A binder for this site on the pG1 pseudoGTPase domain of human Rho GTPase-activating protein 5 had to match a chemically mixed surface, where acidic side chains lay close to arginines and a lysine, alongside exposed backbone and a few nonpolar groups. A charge that suited one neighbour could easily repel the next.

Target sequence: STNIDKVNLFILGKDGLAQELANEIRTQSTDDEYALDGKIYELDLRPVDAKSPYFLSQLWTAAFKPHGCFCVFNSIESLSFIGEFIGKIRTEASQIRKDKYMANLPFTLILANQRDSISKNLPILRHQGQQLANKLQCPFVDVPAGTYPRKFNETQIKQALRGVLESVKHNLDV

Starting binder, 64 residues long: RERRRRLFARFRRFLRKRFRRLQEAFNRLEQDGGDPGAVERVVRRMQALDRFIAEFDRFVERNQ

Predicted starting complex, target first:
Amino acid sequence: STNIDKVNLFILGKDGLAQELANEIRTQSTDDEYALDGKIYELDLRPVDAKSPYFLSQLWTAAFKPHGCFCVFNSIESLSFIGEFIGKIRTEASQIRKDKYMANLPFTLILANQRDSISKNLPILRHQGQQLANKLQCPFVDVPAGTYPRKFNETQIKQALRGVLESVKHNLDV
Amino acid sequence: RERRRRLFARFRRFLRKRFRRLQEAFNRLEQDGGDPGAVERVVRRMQALDRFIAEFDRFVERNQ
């Protein structure tokens, strides 16, 4: 039988941004199947508003083992929030639960560079996002708006997904 | 013959759609400053459904 690789992703964001990104990826999918580079993946996307402490309880369920986490921001506040929560996840995994898998969970920082947010702070925000990504040693993807009415450029979303999917394949090959 | 596999796939899609609706409810409650009790109840339902889907997937895998 043709096996479809299952990929589990948390999407962490603020003010509904995680849900918006999940919705966009689902628009590019058919029944949760996402085609990329000649392969089909079943994506289990779990967008979480990072305001809640219950995010951690969702990470450590026996039923869901994430392969990666997209962290999406569009403001200094949401970027700071993401940094705080990644720190909490890594500390909880490494020091409290002693969970090597979760301690090494790949993160990807995504700047939601939306057209309706024309801000003189964008260069500063992009710079700080890149600095945080460098500090955390994770990829950074700048995703501009797509063609109306899409909020996210499809090419850059595929780039972000490709990074996670390549990581999953590499780990399986090892 | 292959009807069983199609019924399993259809039921699984139904369960995943139900889970997605719970995820959306959780996020709305969190954004709107929802009652902590209501948030906790949604989380419990998500966890229960998540466990059920995992058990269903194992059942399907054993009965391919």

All structures and outcomes here were predicted by computation, and none was tested in an experiment. At the start, the binder's first helix supplied most of the interface, running from the target's acidic Asp32, Glu42 and Asp44 past Arg46 to Tyr54. The second helix met the target at Tyr54, Arg46 and Ala63.

Round 1 added G34A and V43F, which together were predicted to tighten binding. On the second helix, the binder's Val43 had touched only the target's Tyr54, whereas the larger phenylalanine also reached Ser57 and Gln58. Binder position 34, in a loop, made no lasting contact either way, although alanine generally restricts a backbone more than glycine does. Neither mutation could be credited alone, and both were kept.

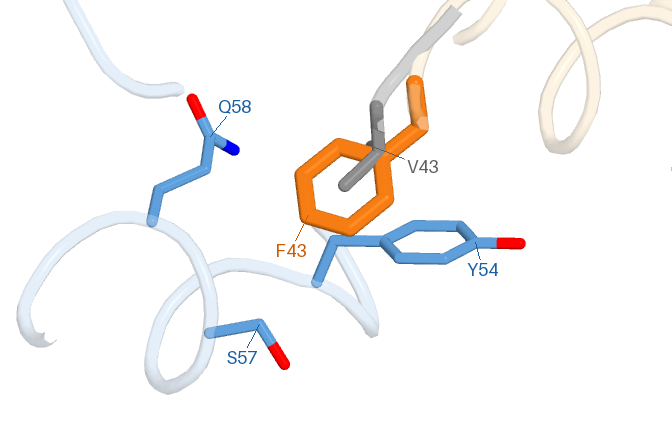
V43F beside target Tyr54, Ser57 and Gln58, with the old side chain in gray, the new one in orange and target residues in blue. Only one of the repeated predictions is pictured each time, with dashes for its possible hydrogen bonds; some don't hold up in repeat predictions, and the text doesn't count them.

In round 2, Q31K made the binder inferior in predicted binding to the best design so far, and it was dropped. Gln31, on the first helix, had hydrogen-bonded to the backbone of the target's Asp15, which lysine only grazed. An opposite charge nearby was apparently no substitute for a well-placed amide.

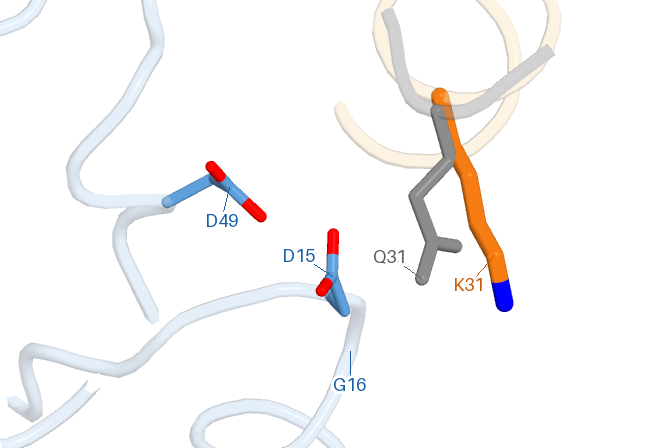
Q31K near target Asp15, Gly16 and Asp49.

Round 3 set V39Y with A54W against the best design so far, and the computed result was a tie. Both lay on the second helix. Tyrosine rested on the target's Tyr54 as valine had, while tryptophan extended alanine's contact with target Ala63 to Phe64. Meanwhile, the binder's Arg16 lost salt bridges to target Glu42 and Asp44, perhaps cancelling any gain. Neither mutation was kept.

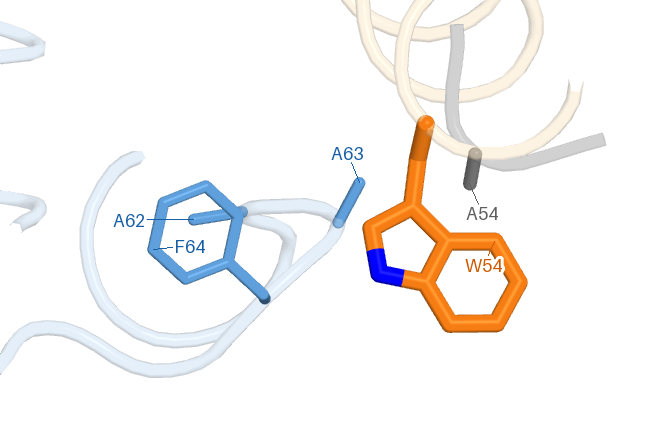
A54W beside target Ala62, Ala63 and Phe64.

Adding Q23H and F26L to the first helix in round 4 probably weakened predicted binding, so both were set aside. Histidine preserved glutamine's contacts with the target's Arg46 and Pro47 backbone and added a hydrogen bond to Gln58. Leucine gave up phenylalanine's contact with target Tyr54 and scarcely reached Gln58. Either mutation could have been responsible.

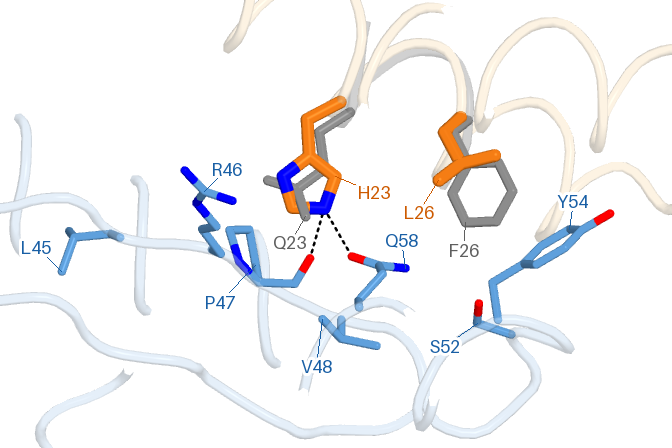
Q23H and F26L among target Arg46, Pro47, Tyr54 and Gln58.

In round 5, F26V alone left the binder below the best design so far in modelled binding and was rejected. The short valine lost the target's Tyr54, and the binder's Gln23 also let go of target Arg46 and Pro47. This suggested that the ring of Phe26 both covered the tyrosine and helped seat its own helix.

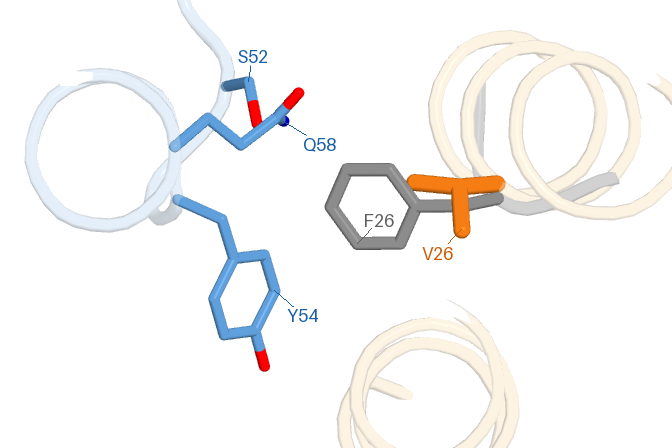
F26V near target Ser52, Tyr54 and Gln58.

Round 6 compared E24D with the best design so far, giving a slight predicted advantage to the variant, which was adopted. On the first helix, Glu24 had only brushed the target's Gln19, Asn23 and Arg26. Aspartate, one carbon shorter, formed a hydrogen bond with Gln19 and a salt bridge with Arg26. The binder's Arg12 and Arg16 lost salt bridges to target Glu42 and Asp44, respectively, which may have limited the gain.

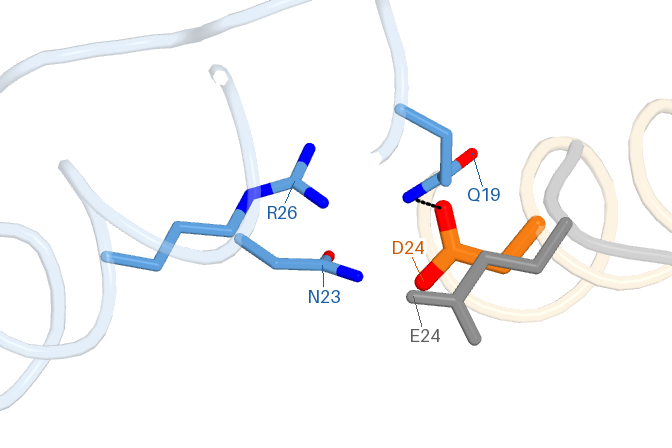
E24D beside target Gln19, Asn23 and Arg26.

Adding R20N in round 7 was expected to make binding tighter, and it was carried forward. Arg20, on the first helix, had formed a salt bridge with the target's Asp32, but it also lay against the target's positively charged Arg26. Neutral asparagine stayed against Arg26 and hydrogen-bonded to it. Relieving the repulsion seemed to outweigh losing both that salt bridge and the polar bonds of the binder's Asp24.

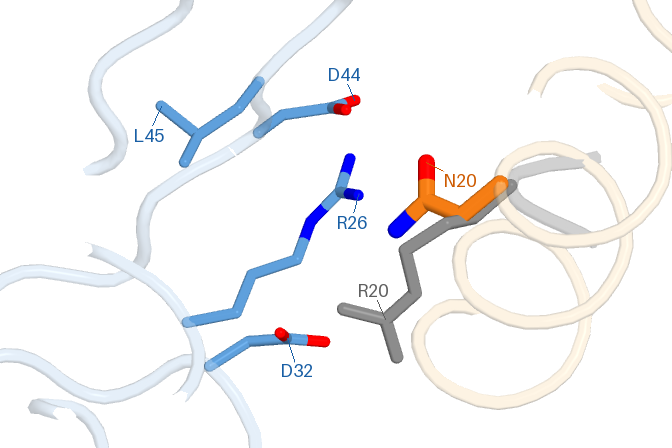
R20N among target Arg26, Asp32, Asp44 and Leu45.

In round 8, F19E put the binder on par with the best design so far in predicted binding and was not retained. This first-helix phenylalanine had lain against the target's Arg46, and glutamate formed a salt bridge there instead. Arginine can pair with either an aromatic face or a carboxylate, and here the two appeared interchangeable.

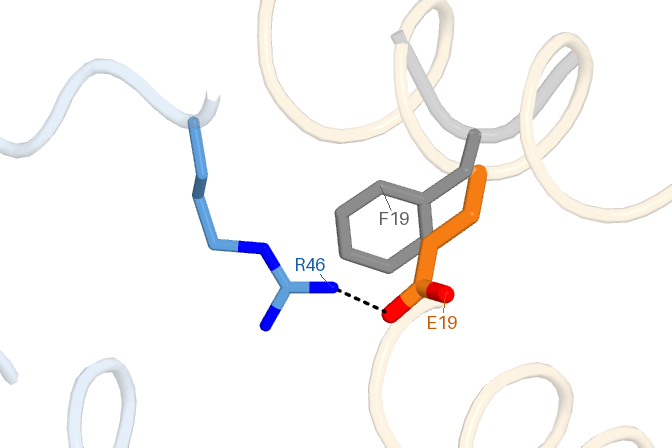
F19E beside target Arg46.

Round 9 matched F43E against the best design so far and produced a computed tie, so phenylalanine stayed. Glutamate still leaned on the target's Tyr54 but no longer on Ser57 or Gln58. The wider contact gained in round 1 therefore seemed dispensable, a reason for caution in crediting it with that improvement.

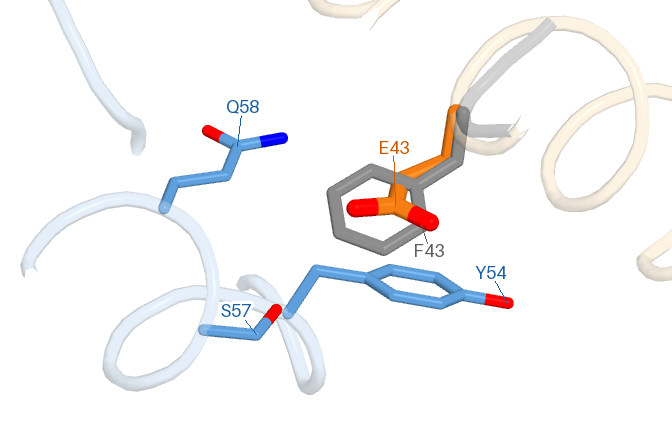
F43E near target Tyr54, Ser57 and Gln58.

Introducing F43W in round 10 was predicted to make no real difference to binding, and it was left out. Tryptophan covered the same target residues as phenylalanine, namely Tyr54, Ser57 and Gln58. There appeared to be room for a larger ring but no reward for it.

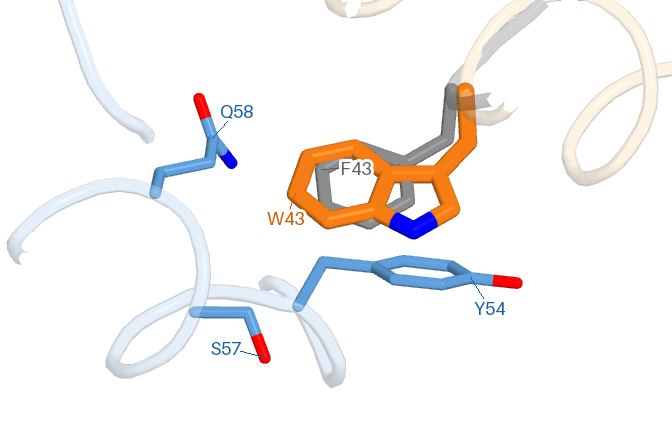
F43W near target Tyr54, Ser57 and Gln58.

In round 11, R1N with N20R made modelled binding inferior to that of the best design so far, and both were discarded. Binder position 1 had no stable contact in either form. The restored Arg20 regained its salt bridge to target Asp32 but replaced asparagine's hydrogen bond to target Arg26 with a meeting of like charges. Given round 7, this was the likelier cause.

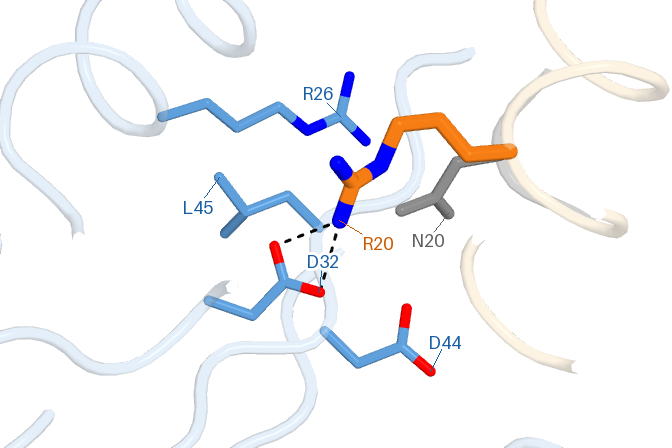
N20R among target Arg26, Asp32, Asp44 and Leu45.

Round 12 weighed R16A against the best design so far, and the prediction was a draw. On the first helix, Arg16 had formed salt bridges with the target's Asp32 and Glu42, whereas alanine merely skimmed Asp44. The binder's Arg13 picked up salt bridges to target Glu33 and Glu42, possibly compensating. The variant was not adopted.

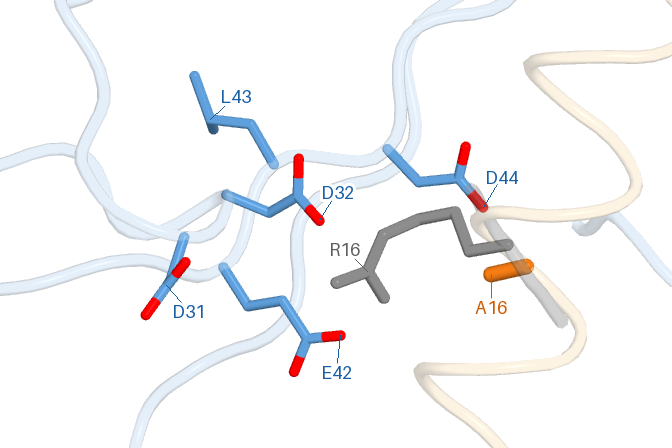
R16A near target Asp32, Glu42 and Asp44.

Adding R16A, K17R and D24E together in round 13 was predicted to strengthen binding, and all three were kept. Alanine again gave up the salt bridges of Arg16. Next to it, Lys17 had paired with the target's Asp31, while arginine lay against Asp32 and formed a salt bridge there. Binder position 24 touched target Gln19 with either acid, and the binder's Arg13 engaged target Glu33. The positive charges may have fitted the acidic patch better in this arrangement, but the gain could be assigned only to the combination.

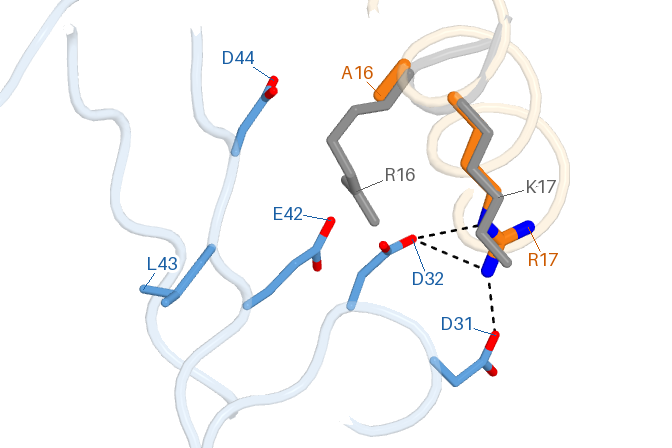
R16A and K17R near target Asp31, Asp32, Glu42 and Asp44.

In round 14, R17K with D32A left the binder level with the best design so far in expected binding, and neither was retained. Lysine lost arginine's close packing but preserved the salt bridge to the target's Asp32, so either positive side chain seemed adequate. The binder's own position 32, on the first helix, had no persistent target contact before or after.

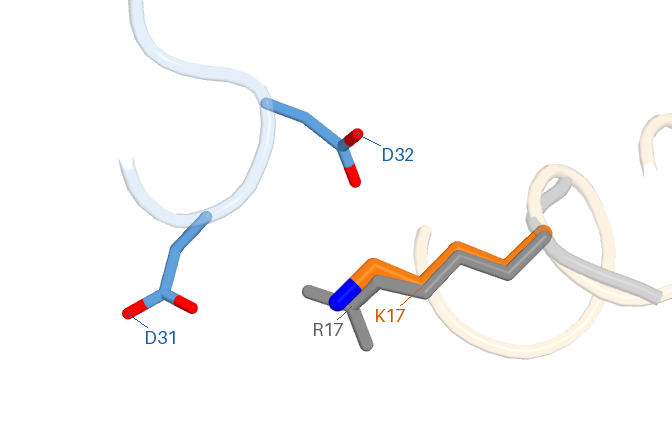
R17K beside target Asp31 and Asp32.

Round 15 set E24D against the best design so far, and a slight predicted advantage went to the existing design, so Glu24 stayed. Both acids rested on the target's Gln19, and the contacts did not explain the difference. The same mutation had helped slightly in round 6, when it gained a salt bridge to target Arg26, so its value apparently depended on its neighbours.

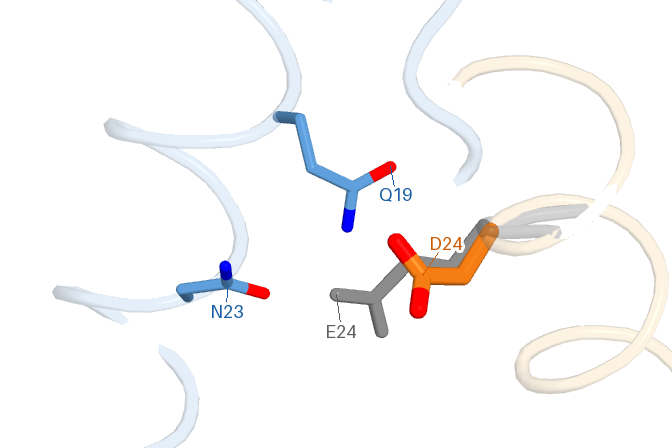
E24D beside target Gln19 and Asn23.

Adding F26I in round 16 was expected to weaken binding, and it was rejected. Isoleucine lost the target's Tyr54 and made only glancing contact with Gln58. Like leucine and valine, it was nonpolar but presumably lacked the reach and flat face needed to meet the tyrosine.

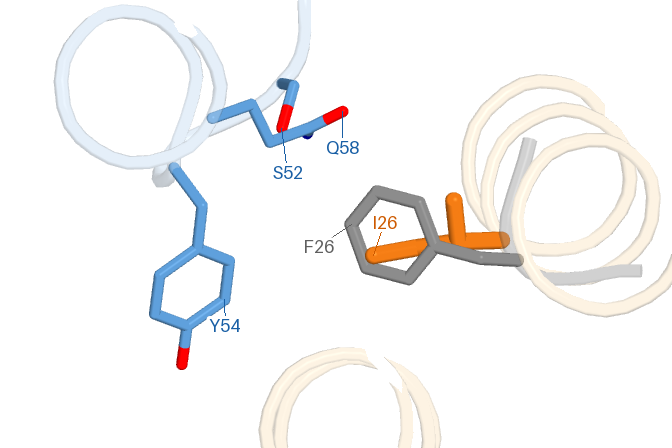
F26I near target Ser52, Tyr54 and Gln58.

In round 17, Q23H alone made the binder inferior to the best design so far in predicted binding and was dropped. Histidine retained glutamine's contacts with target Arg46 and Pro47 and added a hydrogen bond to Gln58. However, the binder's Phe43 came away from target Gln58, and its Asn20 from target Arg26. Accommodating the rigid ring may have cost more than the extra bond returned.

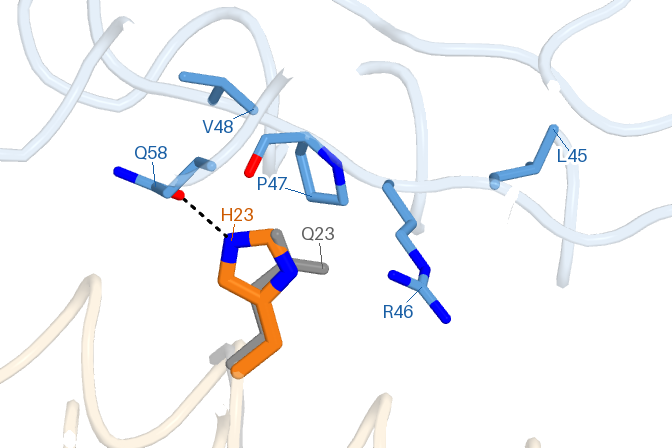
Q23H among target Arg46, Pro47 and Gln58.

The best design overall came from round 13 and was predicted to bind far better than the start, with a confidently modelled interface. It carried R16A, K17R, R20N, G34A and V43F, with position 24 back at its original glutamate.

Final sequence: RERRRRLFARFRRFLARRFNRLQEAFNRLEQDGADPGAVERVFRRMQALDRFIAEFDRFVERNQ

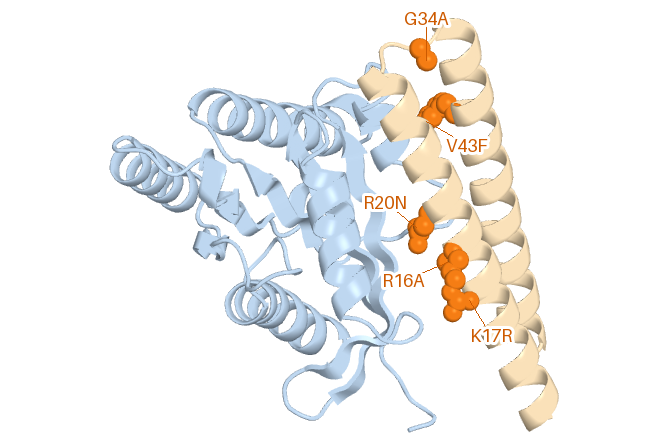
The whole final complex, with the target in pale blue, the binder in pale orange and side chains that differ from the start as orange spheres.

The predictions favored a first helix with an aromatic ring at position 26 against the target's Tyr54, glutamine at 23 against Arg46 and the Pro47 backbone, and a neutral amide at 20 beside Arg26. Positive side chains at binder positions 13 and 17 served the target's acidic patch, allowing a small residue at 16, and glutamate was slightly preferred at 24 in that setting. The binder's Asn27, Glu30 and Asp50 made polar contacts with target Gln19, Ser52 and Arg46, respectively, but were never varied. Binder position 19 accepted phenylalanine or glutamate, and position 43 accepted either of those or tryptophan. The predictions disfavored branched aliphatic side chains at 26, histidine at 23, lysine at 31, and an arginine at 20 facing the target's own Arg26.